The target was the 3'-5' exoribonuclease Rv2179c-like domain-containing protein from Salinibacter ruber.

Target sequence: MIDTETMGRCPGAVPIAIGAVPFSVDRRETGPMLRVHVDLDSAMAYDGLSVEAGTITFWMRKSDGWLQLQKSAVPLKKGLSLLRMHLDRQCGPSPKVWARGTDFDFGLVLRPAFEAVGRGLPWSYSNQRDHRTLGLGRPEHDGTHDPVADAYAQARQIVDASGPVRNLLS

Starting minibinder sequence: MLTEKDLAKFFQSAMGIIDSLKNVKDNPELFDIAKSKLDDLKGIKEKFSGELKEYAKDGLDIAVDKYEETKEEYKKEKLN

In silico complex, binder last:
Amino acid sequence: MIDTETMGRCPGAVPIAIGAVPFSVDRRETGPMLRVHVDLDSAMAYDGLSVEAGTITFWMRKSDGWLQLQKSAVPLKKGLSLLRMHLDRQCGPSPKVWARGTDFDFGLVLRPAFEAVGRGLPWSYSNQRDHRTLGLGRPEHDGTHDPVADAYAQARQIVDASGPVRNLLS
Amino acid sequence: MLTEKDLAKFFQSAMGIIDSLKNVKDNPELFDIAKSKLDDLKGIKEKFSGELKEYAKDGLDIAVDKYEETKEEYKKEKLN
Repeated sequence: MIDTETMGRCPGAVPIAIGAVPFSVDRRETGPMLRVHVDLDSAMAYDGLSVEAGTITFWMRKSDGWLQLQKSAVPLKKGLSLLRMHLDRQCGPSPKVWARGTDFDFGLVLRPAFEAVGRGLPWSYSNQRDHRTLGLGRPEHDGTHDPVADAYAQARQIVDASGPVRNLLS
Repeated sequence: MLTEKDLAKFFQSAMGIIDSLKNVKDNPELFDIAKSKLDDLKGIKEKFSGELKEYAKDGLDIAVDKYEETKEEYKKEKLN
């Protein structure tokens, strides 16, 4: 399960935080979580990536969270390499990757980000899975703007409901 | 002509000023430094146009409010 926080909603929106939570339906468990914070200036250096004024203002109003996020941040290219390495380590060479709204997180955000650093997505298009397809609704979680917590809640919801939805997970 | 990426850099500067005030108890000269940097940002805000200028003003107002709040808290602690 992958979730992102971004600097906008348009194609090429800069990813500012990435959360990834591996999980197994068969073992009914979640694996080691990945938290990536992306240095905003490094990401804005790519012409293909964008920020939106309204989204910038949103983060300004959350100044304490923003400052913590940026202090622990890495350059975009390194952040995306950490995501690729985590997928390889936890999921192997042909991972099934999940998001809630794959057209946004994968299509609009992560694909342009990987292309900007000279790489493609580290997974096949046919291995993408959308949490919305399961009909479980959004996990009951406070809007923390923490993509790891959101990805964990989404992954946990799949694992806990695996009996009723197993045929959709293939 | 300034862009949304320039606005993001403007906000990062404002946030850096706010962050520096965390050390003001040990280094009160940071109030004068922060005030000077906020005055510089007031000038830069005027270089934005249209809706970006309104966003820059909103962001600067947040930073100024936090500066004033920190200054008032410092004054109260100094009197005790």

All structures and effects on binding described here were computed predictions, and none was measured.

The first candidate was F11L/D19R, in the binder's first helix. Phe11 had rested against target Ile56, Thr57 and Met60, while Asp19 had touched target Leu67 and formed a salt bridge with Lys71. The predicted effect on binding was strongly unfavorable. No reliable bound arrangement emerged. Leucine may have underfilled the ring's space, or arginine may have been repelled by Lys71. The starting sequence remained the working design.

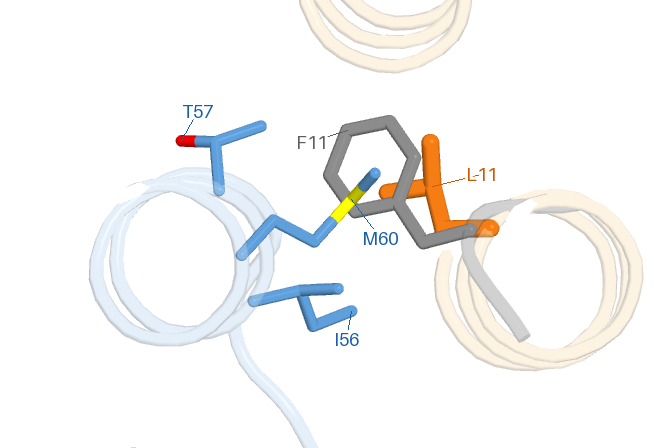
F11L beside target Ile56, Thr57 and Met60, with the old side chain in gray, the new one in orange and target residues in blue. In every panel, a dashed line is a polar contact in that particular model; the text goes by what most predictions agree on, which may be fewer bonds.

E4K reversed a charge near the start of that helix, where Glu4 had contacted target Val51, Glu52 and Ala53 and hydrogen-bonded to the Ala53 backbone. The mutation was predicted to reduce affinity and was dropped. The binder could not be placed with confidence. A backbone NH can donate a hydrogen bond to glutamate but not to a lysine ammonium group, which may have mattered more than any attraction to Glu52.

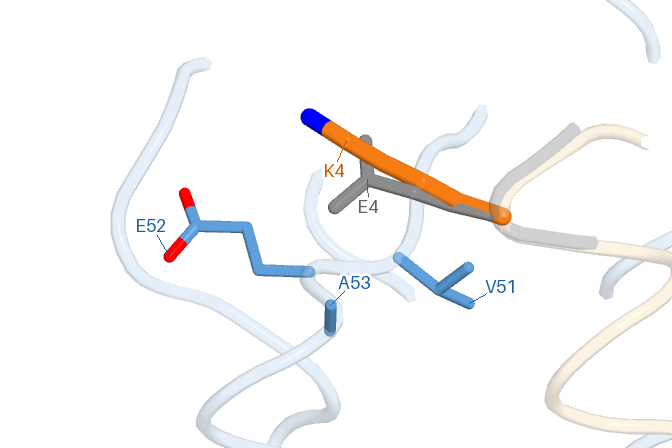
E4K with target Val51, Glu52 and Ala53.

E4K/I62L paired the same mutation with one in the third helix, where Ile62 had touched target Met60. Modelled binding was worse than for the working design, which stayed unchanged. Lys4 only grazed target Val51 and Ile56, and the backbone hydrogen bond was gone. Leu62 kept the Met60 contact, and binder Gln12 gained a hydrogen bond to target Asp41. Since E4K had already done poorly alone, it was the likelier cause.

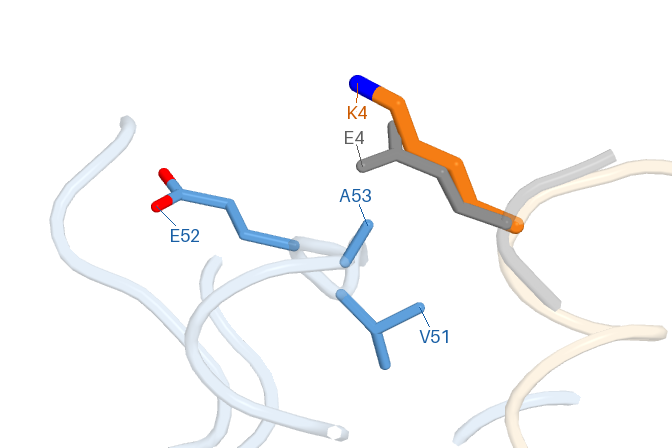
E4K with target Val51, Glu52 and Ala53.

E4Y/M15F introduced two aromatic rings, replacing Glu4 at the target's Val51 to Ala53 stretch and Met15, which had lain against target Met60, Ser63, Trp66 and Leu67. This candidate was expected to bind far more weakly than the working design and was set aside. It gave no dependable complex. A rigid ring might not have fitted where flexible methionine did, but losing the glutamate could also have contributed.

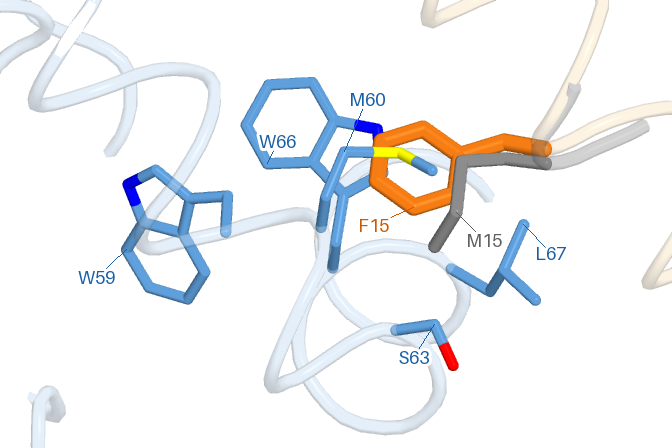
M15F among target Trp59, Met60, Ser63, Trp66 and Leu67.

A14F/L60Y changed Ala14 in the first helix, which had scarcely reached target Met60, and the binder's own Leu60 in the third, which had no consistent target contact. With this pair, the modelled binder appeared to hold the target more tightly, and it became the working design. Phe14 and binder Phe10 now both leaned on target Met60, while Tyr60 still made no lasting contact. Binder Lys22 gained a salt bridge to target Asp64, and Ile62 reached target Arg61. Binder Ala8 lost target Ile56, Gln12 stopped packing against Trp66, and the Asp19 salt bridge to Lys71 disappeared. Better burial of Met60 was a plausible explanation, although neither mutation was tried alone.

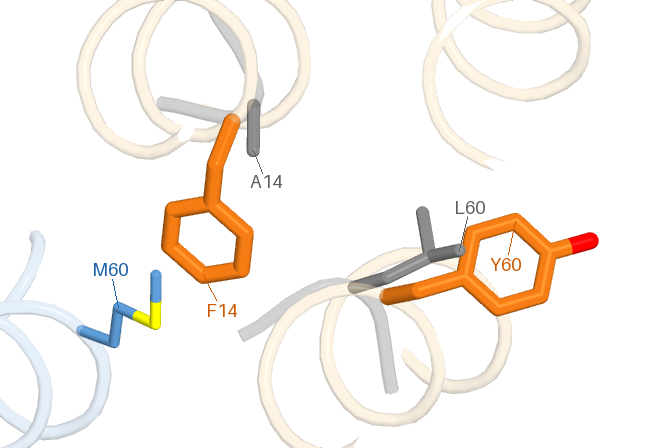
A14F/L60Y with target Met60.

A8V/Q12N altered successive turns of the first helix. In the working design, Ala8 had touched target Met44, and Gln12 had hydrogen-bonded to target Asp41 and Trp66. The computed effect on binding was favorable, and both mutations were carried forward. Val8 reached target Leu40 and Val51 as well as Met44, and the shorter Asn12 kept only the bond to Asp41. Binder Glu4 lost its contacts with target Glu52 and Ala53, including the hydrogen bond. Valine may have filled a hydrophobic hollow more completely, though its share of the gain could not be separated from that of Asn12.

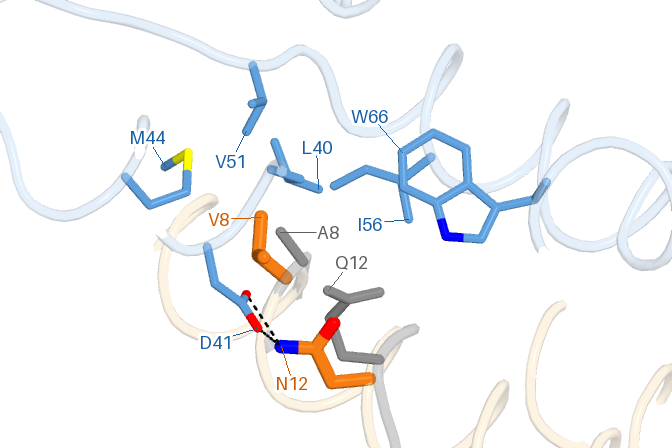
A8V/Q12N with target Leu40, Asp41, Met44, Val51, Ile56 and Trp66.

F11Y/Y55K came next. Phe11 had by now been surrounded by target Leu40, Ile56, Trp59, Met60 and Trp66, and Tyr55 in the third helix had rested on target Ala53 and Gly54. The pair was predicted to lower affinity sharply and was not kept. No trustworthy binding mode was found. Burying a hydroxyl in so nonpolar a pocket would probably have been costly, and lysine also put a charge where a ring had packed.

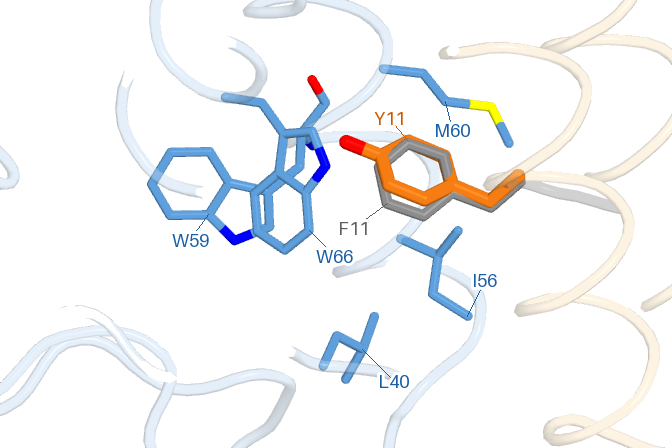
F11Y among target Leu40, Ile56, Trp59, Met60 and Trp66.

Y55M/I62D changed two third-helix residues: Tyr55, on target Ala53 and Gly54, and Ile62, on target Arg61. Predicted binding fell far below that of the working design, which was retained. Met55 merely brushed target Thr57 and Met60, and Asp62 made no stable contact despite the nearby arginine. The first helix gained contacts with target Ser50 and Met60, but binder Lys5 lost target Met44 and Lys22 lost Leu67. The third helix seemed to need nonpolar packing more than an opposite charge.

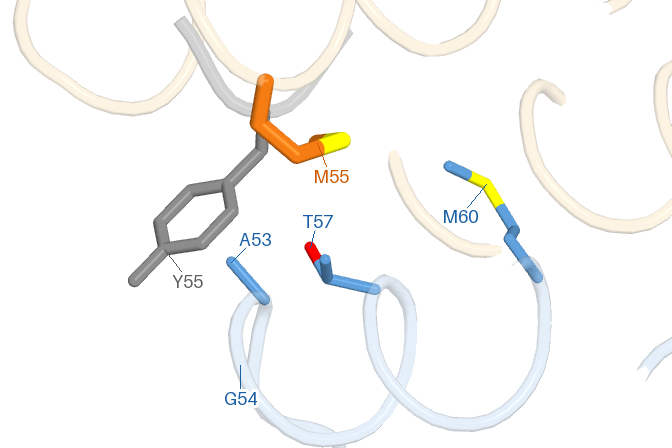
Y55M with target Ala53, Gly54, Thr57 and Met60.

E4K was then tried on the updated working design, in which Glu4 had only skimmed target Val51, Ala53 and Ile56. The candidate was expected to bind more weakly and was discarded. Lys4 kept just a faint contact with Val51. Binder Lys5, Val8 and Lys22 lost target Met44, Val51 and Leu67, respectively. Because Glu4 had no hydrogen bond to lose here, that bond could not fully explain lysine's poor showing, and a small shift of the helix may have been involved.

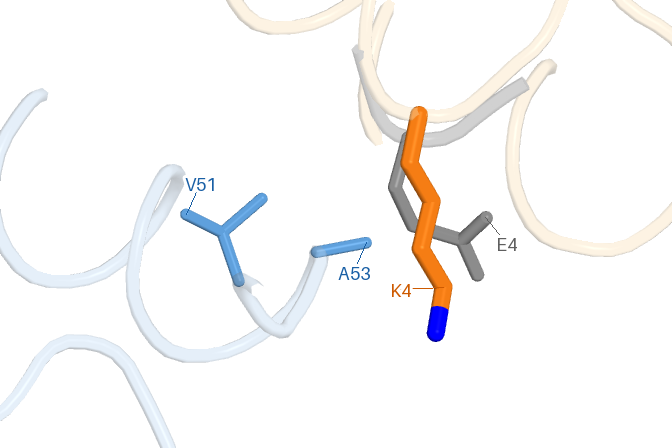
E4K with target Val51 and Ala53.

F14W enlarged the ring of Phe14, which had lain on target Met60. In the model, the binder appeared to hold the target less tightly, so phenylalanine stayed. Trp14 kept Met60 and added target Ser63, but binder Ile18 lost Ser63 and Phe11 lost target Trp59. The bulkier indole may have gained its contact by displacing its neighbors.

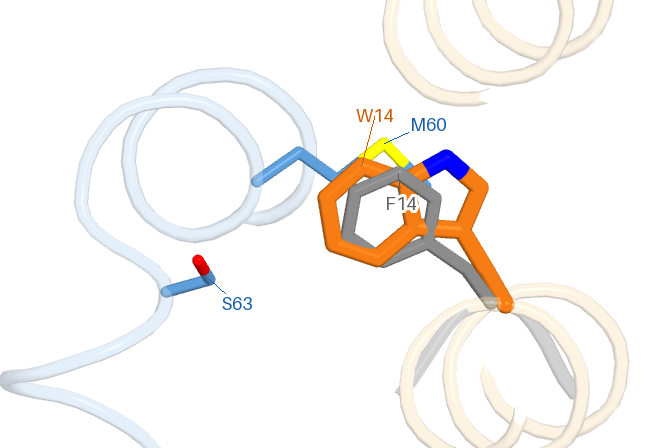
F14W with target Met60 and Ser63.

L7I/I62S replaced Leu7, which had contacted target Ala53 and Ile56, and Ile62, which had contacted target Arg61. The prediction for binding was strongly unfavorable, and the working design stood. Ile7 kept both partners, whereas Ser62 had no persistent contact. The first helix picked up target Ser50 and Met60, while binder Lys5, Ile18 and Tyr55 lost target Met44, Ser63 and Gly54, respectively. As with aspartate, a short polar residue at position 62 probably removed useful packing, though isoleucine's branching could also have disturbed the first helix.

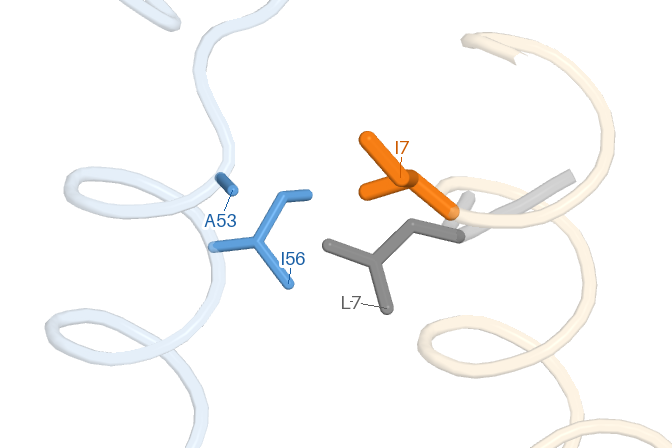
L7I with target Ala53 and Ile56.

V8D/M15F changed Val8, nestled among target Leu40, Met44 and Val51, and Met15, which had touched target Ser63, Trp66 and Leu67. This was computed to be a strongly affinity-reducing pair, and it went no further. The complex could not be modelled confidently. Burying a carboxylate among three hydrophobic side chains was a likely penalty, on top of any from the ring at position 15.

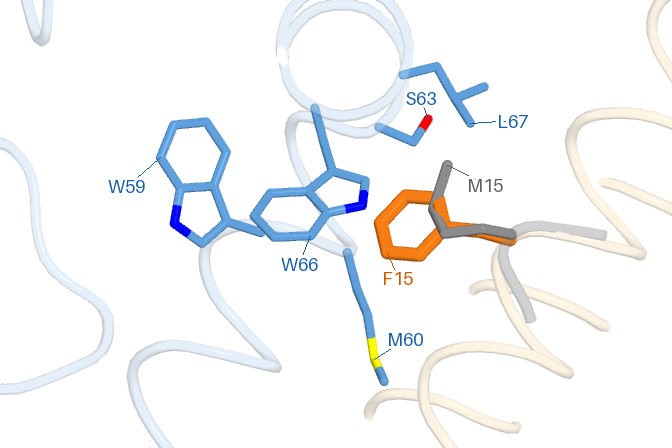
M15F among target Trp59, Met60, Ser63, Trp66 and Leu67.

K5S/M15F shortened Lys5, which had lain along target Met44, and again replaced Met15 at target Ser63, Trp66 and Leu67. Modelled binding was far worse than for the working design, and neither mutation was adopted. Once more there was no reliable placement. M15F had now given this result with three different partners, suggesting that the ring fitted poorly, although it was never tested by itself.

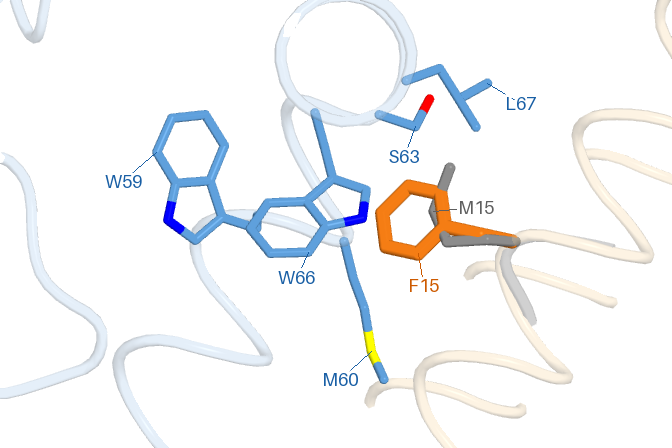
M15F among target Trp59, Met60, Ser63, Trp66 and Leu67.

L7E/V8L changed adjacent residues: Leu7, against target Ala53 and Ile56, and Val8, against target Leu40, Met44 and Val51. The candidate was expected to bind much more weakly than the working design and was abandoned. It yielded no convincing complex. Glutamate may have been too polar for its site, leucine too long for the hollow that held valine, or both.

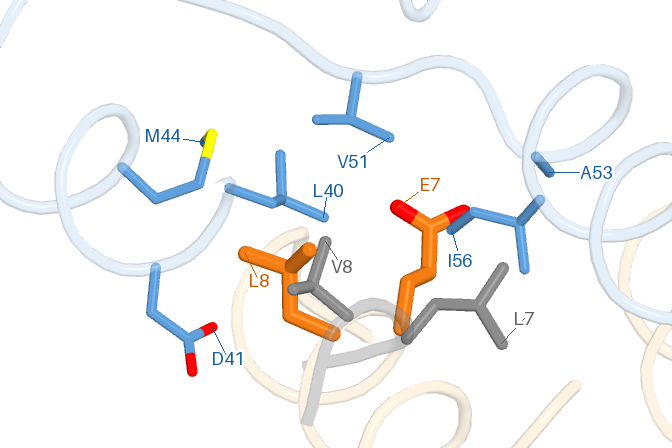
L7E/V8L with target Leu40, Asp41, Met44, Val51, Ala53 and Ile56.

L7I/N12Y revisited Leu7, at target Ala53 and Ile56, and replaced Asn12, which had hydrogen-bonded to target Asp41. The modelled binder appeared to grip the target far less tightly, leaving the working design unchanged. Ile7 retained only Ile56, and binder Lys5 lost target Met44. Tyr12 settled against target Leu40 and Asp41 and hydrogen-bonded to the Asp41 backbone. These contacts did not account for so large a drop, and either mutation could have been responsible.

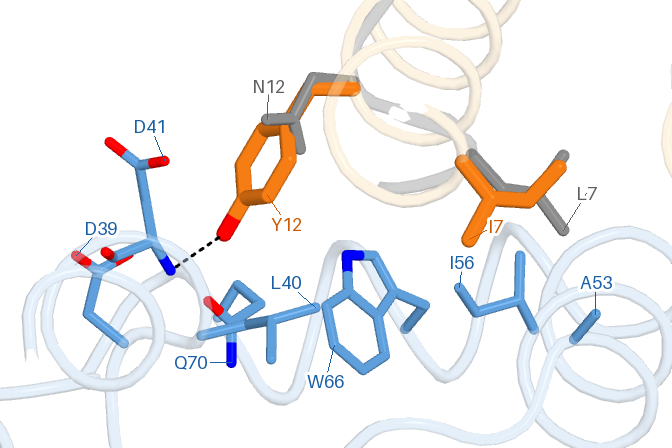
L7I/N12Y with target Leu40, Asp41, Ala53, Ile56 and Trp66.

Y55F removed the hydroxyl from Tyr55, which had rested on target Ala53 and Gly54. The predicted effect on binding was favorable, and this candidate became the working design. Phe55 kept Ala53 and exchanged Gly54 for target Ile56 and Met60. Binder Glu4 gained target Ser50, while Leu7 lost Ile56. Without a hydroxyl to keep solvated, the ring could probably settle further onto the hydrophobic surface, in a way that lysine or methionine might not have matched.

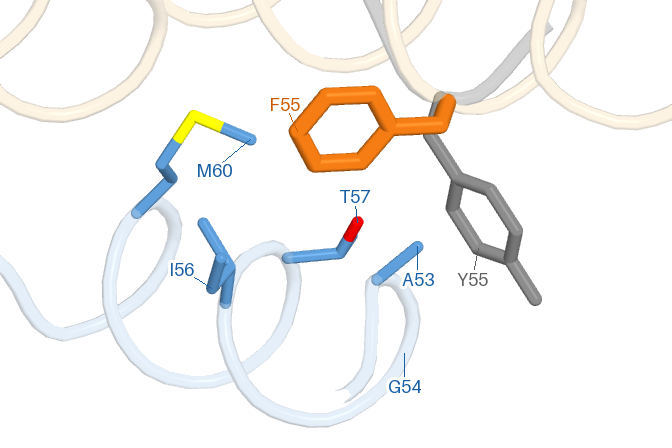
Y55F with target Ala53, Gly54, Ile56, Thr57 and Met60.

The best design overall carried A8V/Q12N/A14F/Y55F/L60Y. It had a confidently modelled interface and was predicted to bind far better than the starting minibinder.

Final sequence: MLTEKDLVKFFNSFMGIIDSLKNVKDNPELFDIAKSKLDDLKGIKEKFSGELKEFAKDGYDIAVDKYEETKEEYKKEKLN

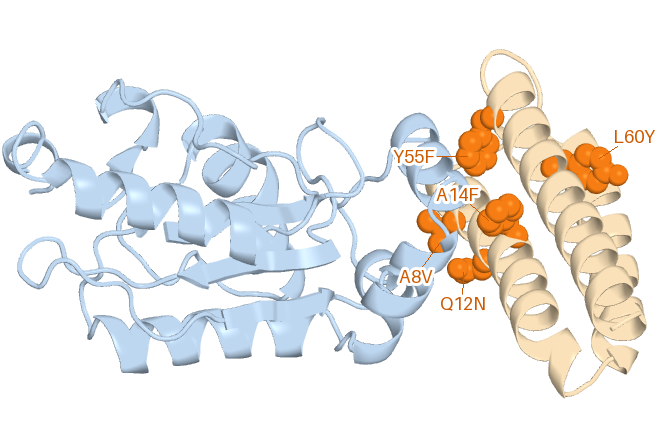
The final complex, with the target in pale blue, the binder in pale orange and side chains that differ from the start as orange spheres.

Overall, the predictions favored closely fitted nonpolar side chains over the target's helical hydrophobic patch. Binder Phe11 sat at the center, among target Leu40, Ile56, Trp59, Met60 and Trp66, and binder Phe10, Phe14, Phe55 and Ile62 joined it around Met60. Phenylalanine was preferred to tryptophan at binder position 14 and to tyrosine at 55, each shown by a single mutation. The favored design also had a compact valine at 8 for target Leu40, Met44 and Val51, leucine at 7 for Ala53, and flexible methionine at 15 for Ser63, Trp66 and Leu67.

Polar contacts lay around the rim, where binder Glu4 hydrogen-bonded to the target Val51 backbone, Asn12 hydrogen-bonded to target Asp41, and Lys22 formed a salt bridge with target Asp64. The predictions argued directly against lysine at binder position 4. On the less certain evidence of paired mutations, they also disfavored phenylalanine at 15, short polar residues at 62, charges at 7, 8 or 55, isoleucine at 7, leucine at 8, tyrosine at 12, and leucine or tyrosine in place of Phe11.